# Fitting a nanobody to a charged site on a Malassezia dehydratase

How do you bind a surface that mixes opposite charges with exposed backbone? Every polar group you cover gives up water and needs a partner in return. That was the problem posed by 4a-hydroxytetrahydrobiopterin dehydratase from Malassezia, where basic side chains, a glutamate and a long loop shared one site.

Here is the target: MTTQWADQNCVPCSKKAIRELGLQRLTPDETQTKLQQLEPGWTLMPQPQIGSATTMLPNALQKVYKFRNFATASEFASAIGKEADAQGHHPAILLEWGSVGVWWWSHALEGLHDNDFIMASRTDRLAASAPGLKA

And here is the starting binder, a nanobody of 121 residues: ELQLVESGGGLVQAGGSLTVSCAASGSTDSISYSGWSRQAPGKERELVAEINDLDITNYADTVKGRFTISRDNAKNTLYLQMNSLKPEDTAMYYCAATTDDRPGIIKYDYWGQGTQVTVSG

Every structure and every effect on binding that I describe was computed by a predictive model, not measured. Residues are numbered sequentially along each chain, without an antibody scheme. Mutations were always in the binder, and each variant was compared with the best design up to that point, which I call the reference.

## Where CDR2 and CDR3 met the target

Let's begin with N52T/L54V/I106T. In CDR2, N52 hydrogen-bonded to target E110, and L54 rested against the target's helical K15 and I18. In CDR3, I106 paired its backbone with target T54 and leaned on target T55.

Predicted binding was essentially unchanged, so the reference stayed. Binder T52 and T106 only grazed the target, while V54 added target R19 and binder D53 settled against target K15. Perhaps the gains and losses cancelled.

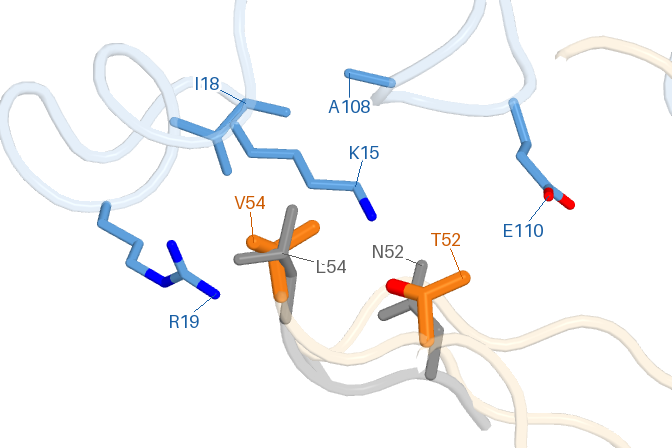
L54V and N52T near target K15, I18, R19 and E110, with old side chains gray, new ones orange and target residues blue. In every panel, a dashed line is a polar contact in that particular model; the discussion ignores those that don't recur across predictions.

L54V/I106T changed the same helix and loop contacts but left N52 alone. Again the predicted effect was neutral, and the reference stood. This time T106 preserved the backbone pairing with target T54, and V54 touched target K15, I18 and R19. Both positions apparently tolerated a smaller, branched side chain.

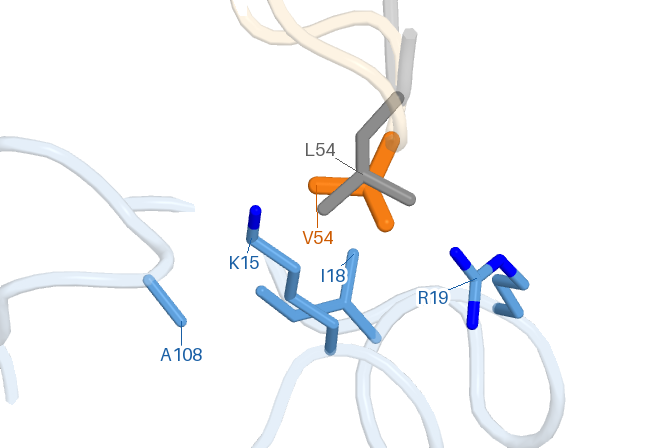
L54V beside target K15, I18, R19 and A108.

T98R/I105N/I106T lay entirely in CDR3. T98 had no lasting target contact, I105 brushed target A53, and I106 held target T54 and T55.

The predicted effect was positive, and this became the reference. Yet neither R98 nor N105 engaged the target steadily. T106 simply rested on target T54, and binder P103 gained contact with target E110. These contacts did not explain the gain, and no single mutation could claim it.

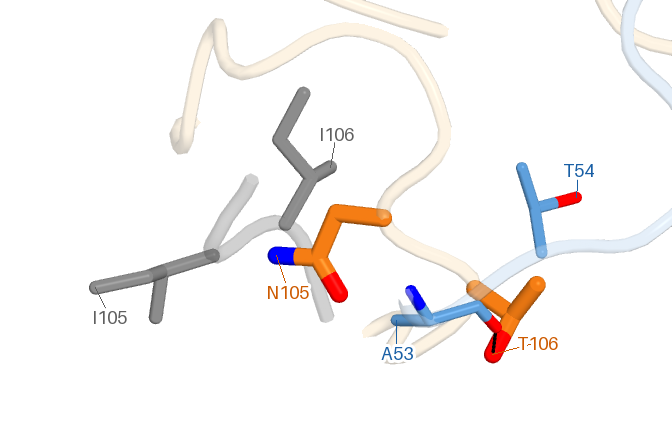
I106T and I105N near target A53 and T54, with the old binder superimposed on the new pose.

## Around target L109 and E110

Now consider E50M/I56W. Binder E50 lay against target M56, close to the like charge of target E110, and I56 covered target L109 and E110.

The result was a large predicted loss, and the binder could no longer be placed reliably. Any relief from removing the like charge was evidently outweighed. Tryptophan may have been too bulky, or the glutamate may have been useful in itself.

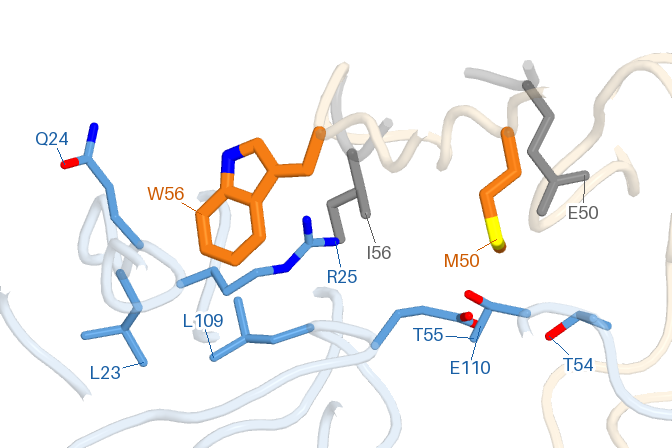
I56W and E50M among target R25, T54, T55, L109 and E110.

P103R replaced the CDR3 proline that rested on target E110. What would you expect from an arginine there? Predicted binding was sharply reduced, with no dependable pose to inspect. Proline restricts the backbone, so I suspect that its effect on loop shape mattered more than a possible charge pair.

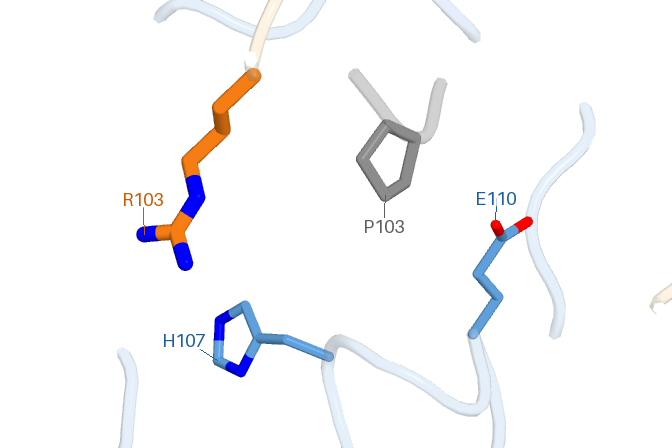
P103R near target H107 and E110, with the variant superimposed on the earlier design's pose.

Y33R/I56Y/T106I involved all three CDRs. Y33 touched and hydrogen-bonded to target E110, I56 covered target L109 and E110, and T106 sat on target T54.

The predicted effect was negative, although R33 formed a salt bridge with target E110 and I106 reached target Q49, T54 and T55. Y56 now lay against target R25 and L109, and both it and binder P103 lost touch with target E110. That lost packing may have outweighed the new bonds, but the three mutations could not be judged separately.

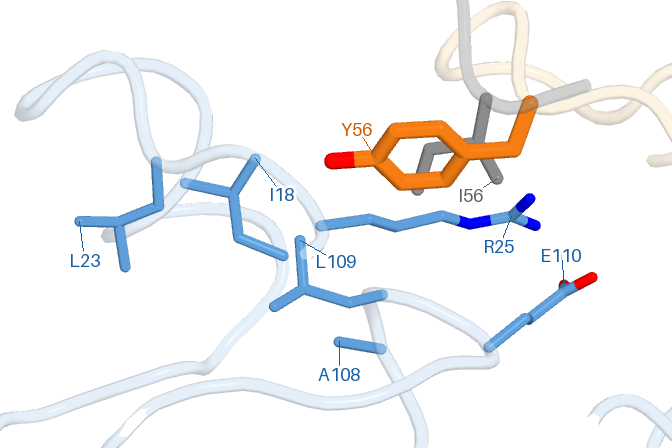
I56Y among target I18, L23, R25, L109 and E110.

## Facing target R25 and K15

In T57L/N58Y/N105V, the old T57 had bonded to target R25 through its backbone. N58 had hydrogen-bonded to both target R25 and E110 while touching target M56, and N105 had no steady partner.

Predicted binding fell steeply, leaving the binder's placement uncertain. An asparagine amide can donate and accept hydrogen bonds within a small space, which suits a position between opposite charges. Tyrosine probably could not reproduce that bridge.

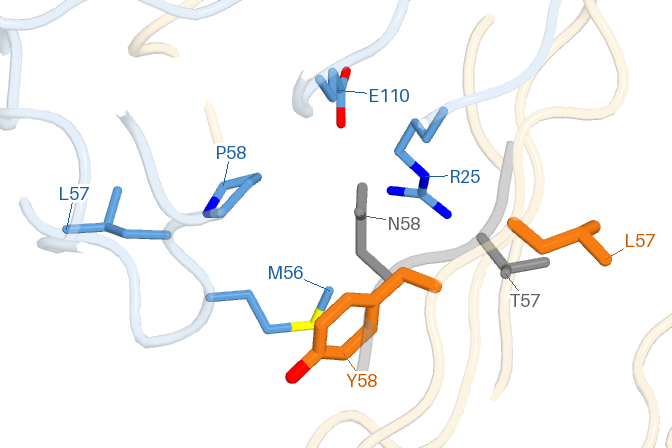
N58Y and T57L beside target R25, M56 and E110.

L54D/N58F/Y59M changed that asparagine too, along with L54, which lay on target K15, I18 and R19, and Y59, which skimmed target M56.

This brought a large predicted loss and no trustworthy complex. Both variants with a ring at binder position 58 thus fared badly, though neither isolated it. Here, putting aspartate against the nonpolar target I18 could also have been costly.

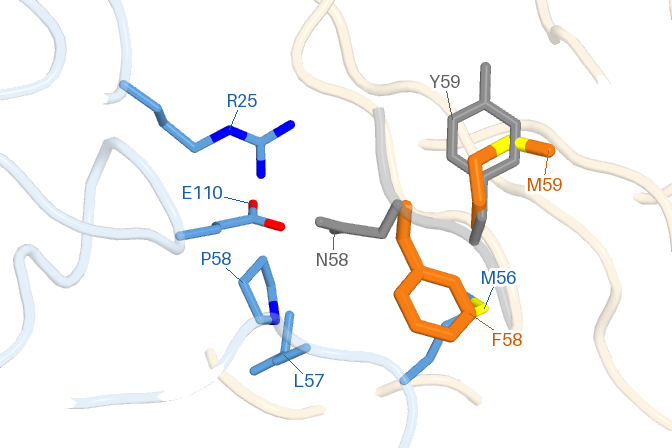
N58F and Y59M near target R25, M56 and E110, with the variant overlaid on the earlier design's pose.

Y59F/D101A altered the light contact between Y59 and target M56, and the salt bridge from D101 in CDR3 to target K15. Predicted binding was reduced. F59 skimmed the target much as tyrosine had, whereas A101 scarcely reached target K15, making the missing charge pair the likelier cause.

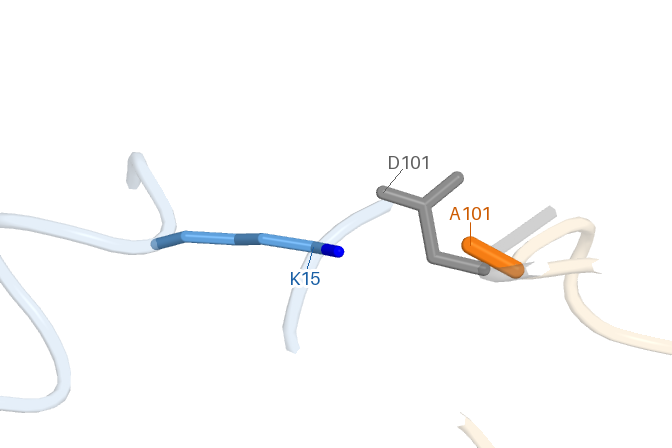
D101A beside target K15.

## CDR1 and CDR2, from the glutamate to the helix

Y33F removed just the hydroxyl from the CDR1 tyrosine that touched and hydrogen-bonded to target E110. The predicted effect was strongly negative, and no convincing pose emerged. Because the ring remained, this suggested that the target's carboxylate needed a polar partner here.

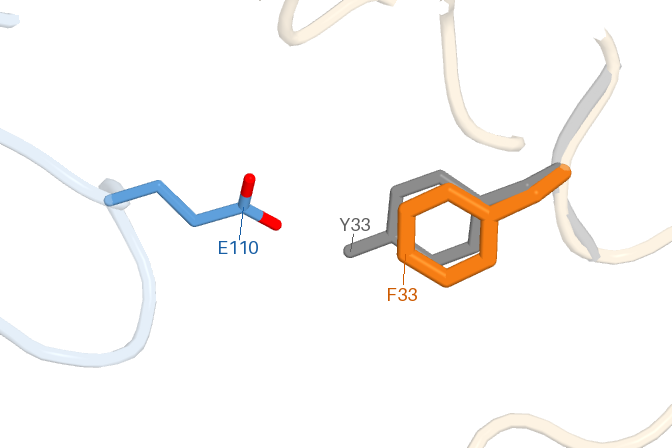
Y33F beside target E110, with the variant overlaid on the earlier design's pose.

Next came L54V/T57I. L54 lay along target K15, I18 and R19, and the backbone of T57 bonded to target R25.

Predicted binding improved, and both mutations entered the reference. The new residues kept the same contacts. Elsewhere, the salt bridge to target K15 passed from binder D101 to D53, and binder R102 bonded to the backbone of target S52. Since L54V had appeared in two neutral variants, it is tempting to credit T57I, but the background had changed and it was never tried alone.

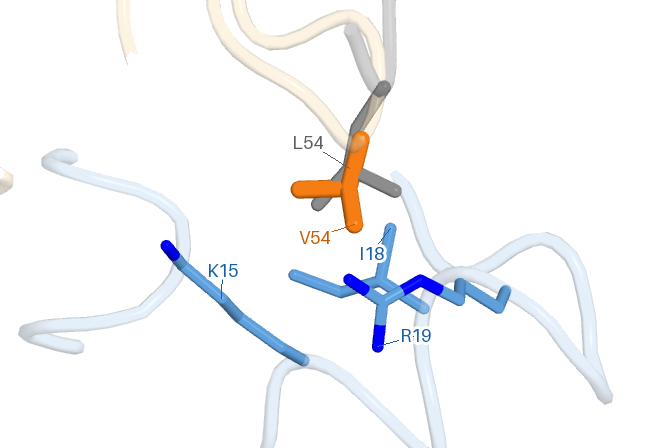
L54V against target K15, I18 and R19.

N52T was then tried by itself. In this reference, N52 only brushed target K15 and E110.

The outcome was a predicted loss. T52 still grazed target E110, but the pose shifted, breaking the bonds from binder N58 to target E110 and from binder R102 to target S52. Remember that adding this mutation had made no evident difference earlier. Its cost apparently depended on the surrounding design.

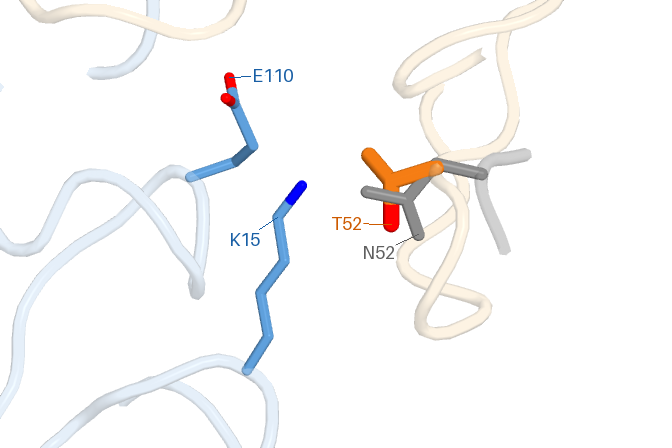
N52T near target K15 and E110.

Y33K put a flexible amine in place of the ring and hydroxyl that met target E110. It produced a large predicted gain and became the reference.

K33 formed a salt bridge with target E110 and lay against target T55. The binder shifted, bringing its framework L47 onto target T54 and T55 and letting its E50 bond to the backbone of target M56, although some other contacts with that loop were lost. Lysine plausibly satisfied the carboxylate better than tyrosine, which phenylalanine could not do at all. Arginine had also made this salt bridge, but its companion mutations obscured its own effect.

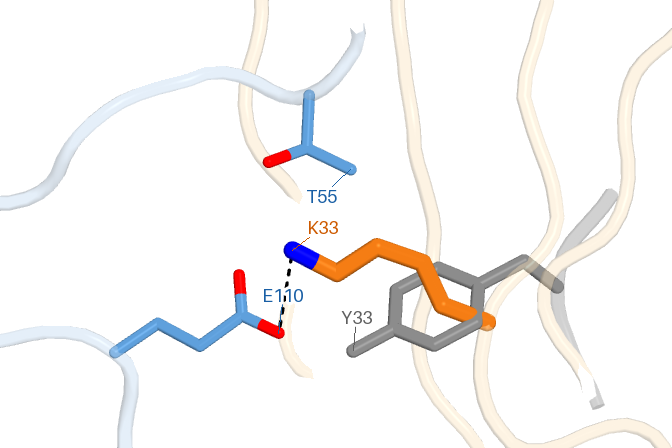
Y33K beside target T55 and E110.

## The target's helix and long loop

D53Q/V54W changed two neighbors facing the helix. D53 formed a salt bridge with target K15 and a backbone hydrogen bond with target R19, while V54 nestled against target K15, I18 and R19.

Predicted binding was greatly reduced, and the complex had no reliable arrangement. Loss of the charge, crowding by tryptophan, or both could have been responsible.

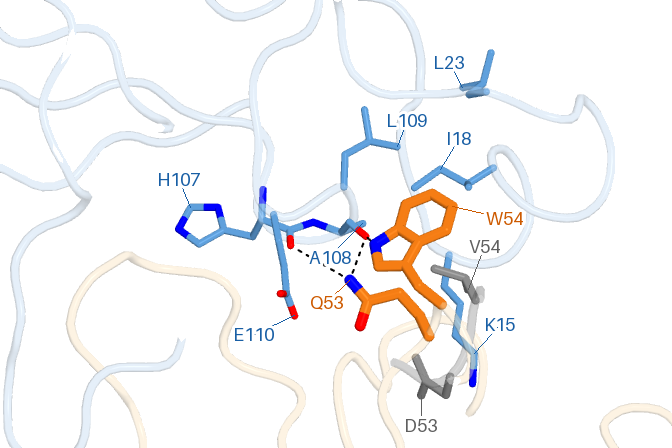
V54W and D53Q among target K15, I18, L23, H107 and L109.

In E50S/G104S, the old E50 had rested on target M56 and bonded to its backbone, despite sitting near target E110. The backbone of G104 had bonded to target Q47.

The predicted effect was negative. S50 hardly reached the target, and S104 made no lasting contact, although binder P103 took over the bond to target Q47. Serine was probably too short to replace glutamate, and losing glycine may also have altered CDR3.

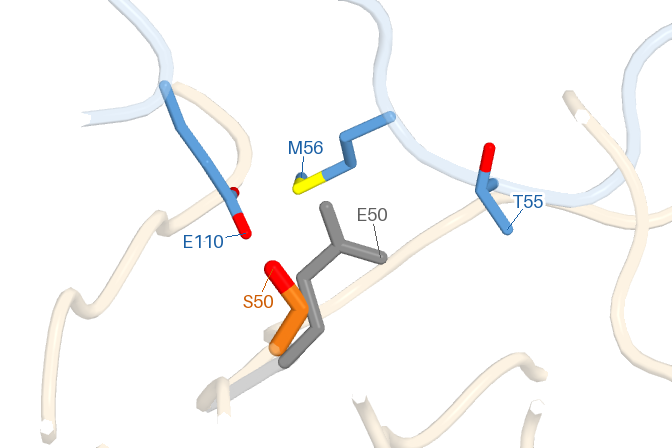
E50S near target T55, M56 and E110.

## The interface as a whole

The best design carried Y33K/L54V/T57I/T98R/I105N/I106T. Its interface was modelled with confidence, and its predicted binding was greatly improved over the start.

Here is its sequence: ELQLVESGGGLVQAGGSLTVSCAASGSTDSISKSGWSRQAPGKERELVAEINDVDIINYADTVKGRFTISRDNAKNTLYLQMNSLKPEDTAMYYCAARTDDRPGNTKYDYWGQGTQVTVSG

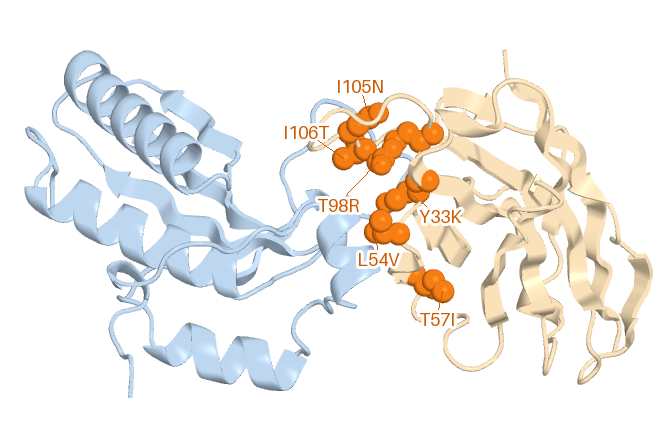
The whole final complex, with the target pale blue, the binder pale orange and side chains that differ from the start as orange spheres.

So what did this target want? The predictions favored polar partners around target E110: above all a lysine at binder position 33, along with asparagines at 52 and 58, the latter also reaching target R25. At the helix, they favored binder D53 and D101 facing target K15, with a modest aliphatic side chain at binder position 54. Nearby, binder I56 covered target L109.

Along the target's long loop, the favored design used its E50 to reach the backbone of target M56, and its L47, T106 and Y108 to hold target T54 and T55 through packing and backbone hydrogen bonds. It also kept P103 and G104 in CDR3.

The predictions argued directly against phenylalanine at binder position 33, arginine at 103 and, in one background, threonine at 52. With less certainty, because those mutations came in groups, they also discouraged aromatic rings at 54, 56 and 58 and removal of the acids at 50, 53 and 101.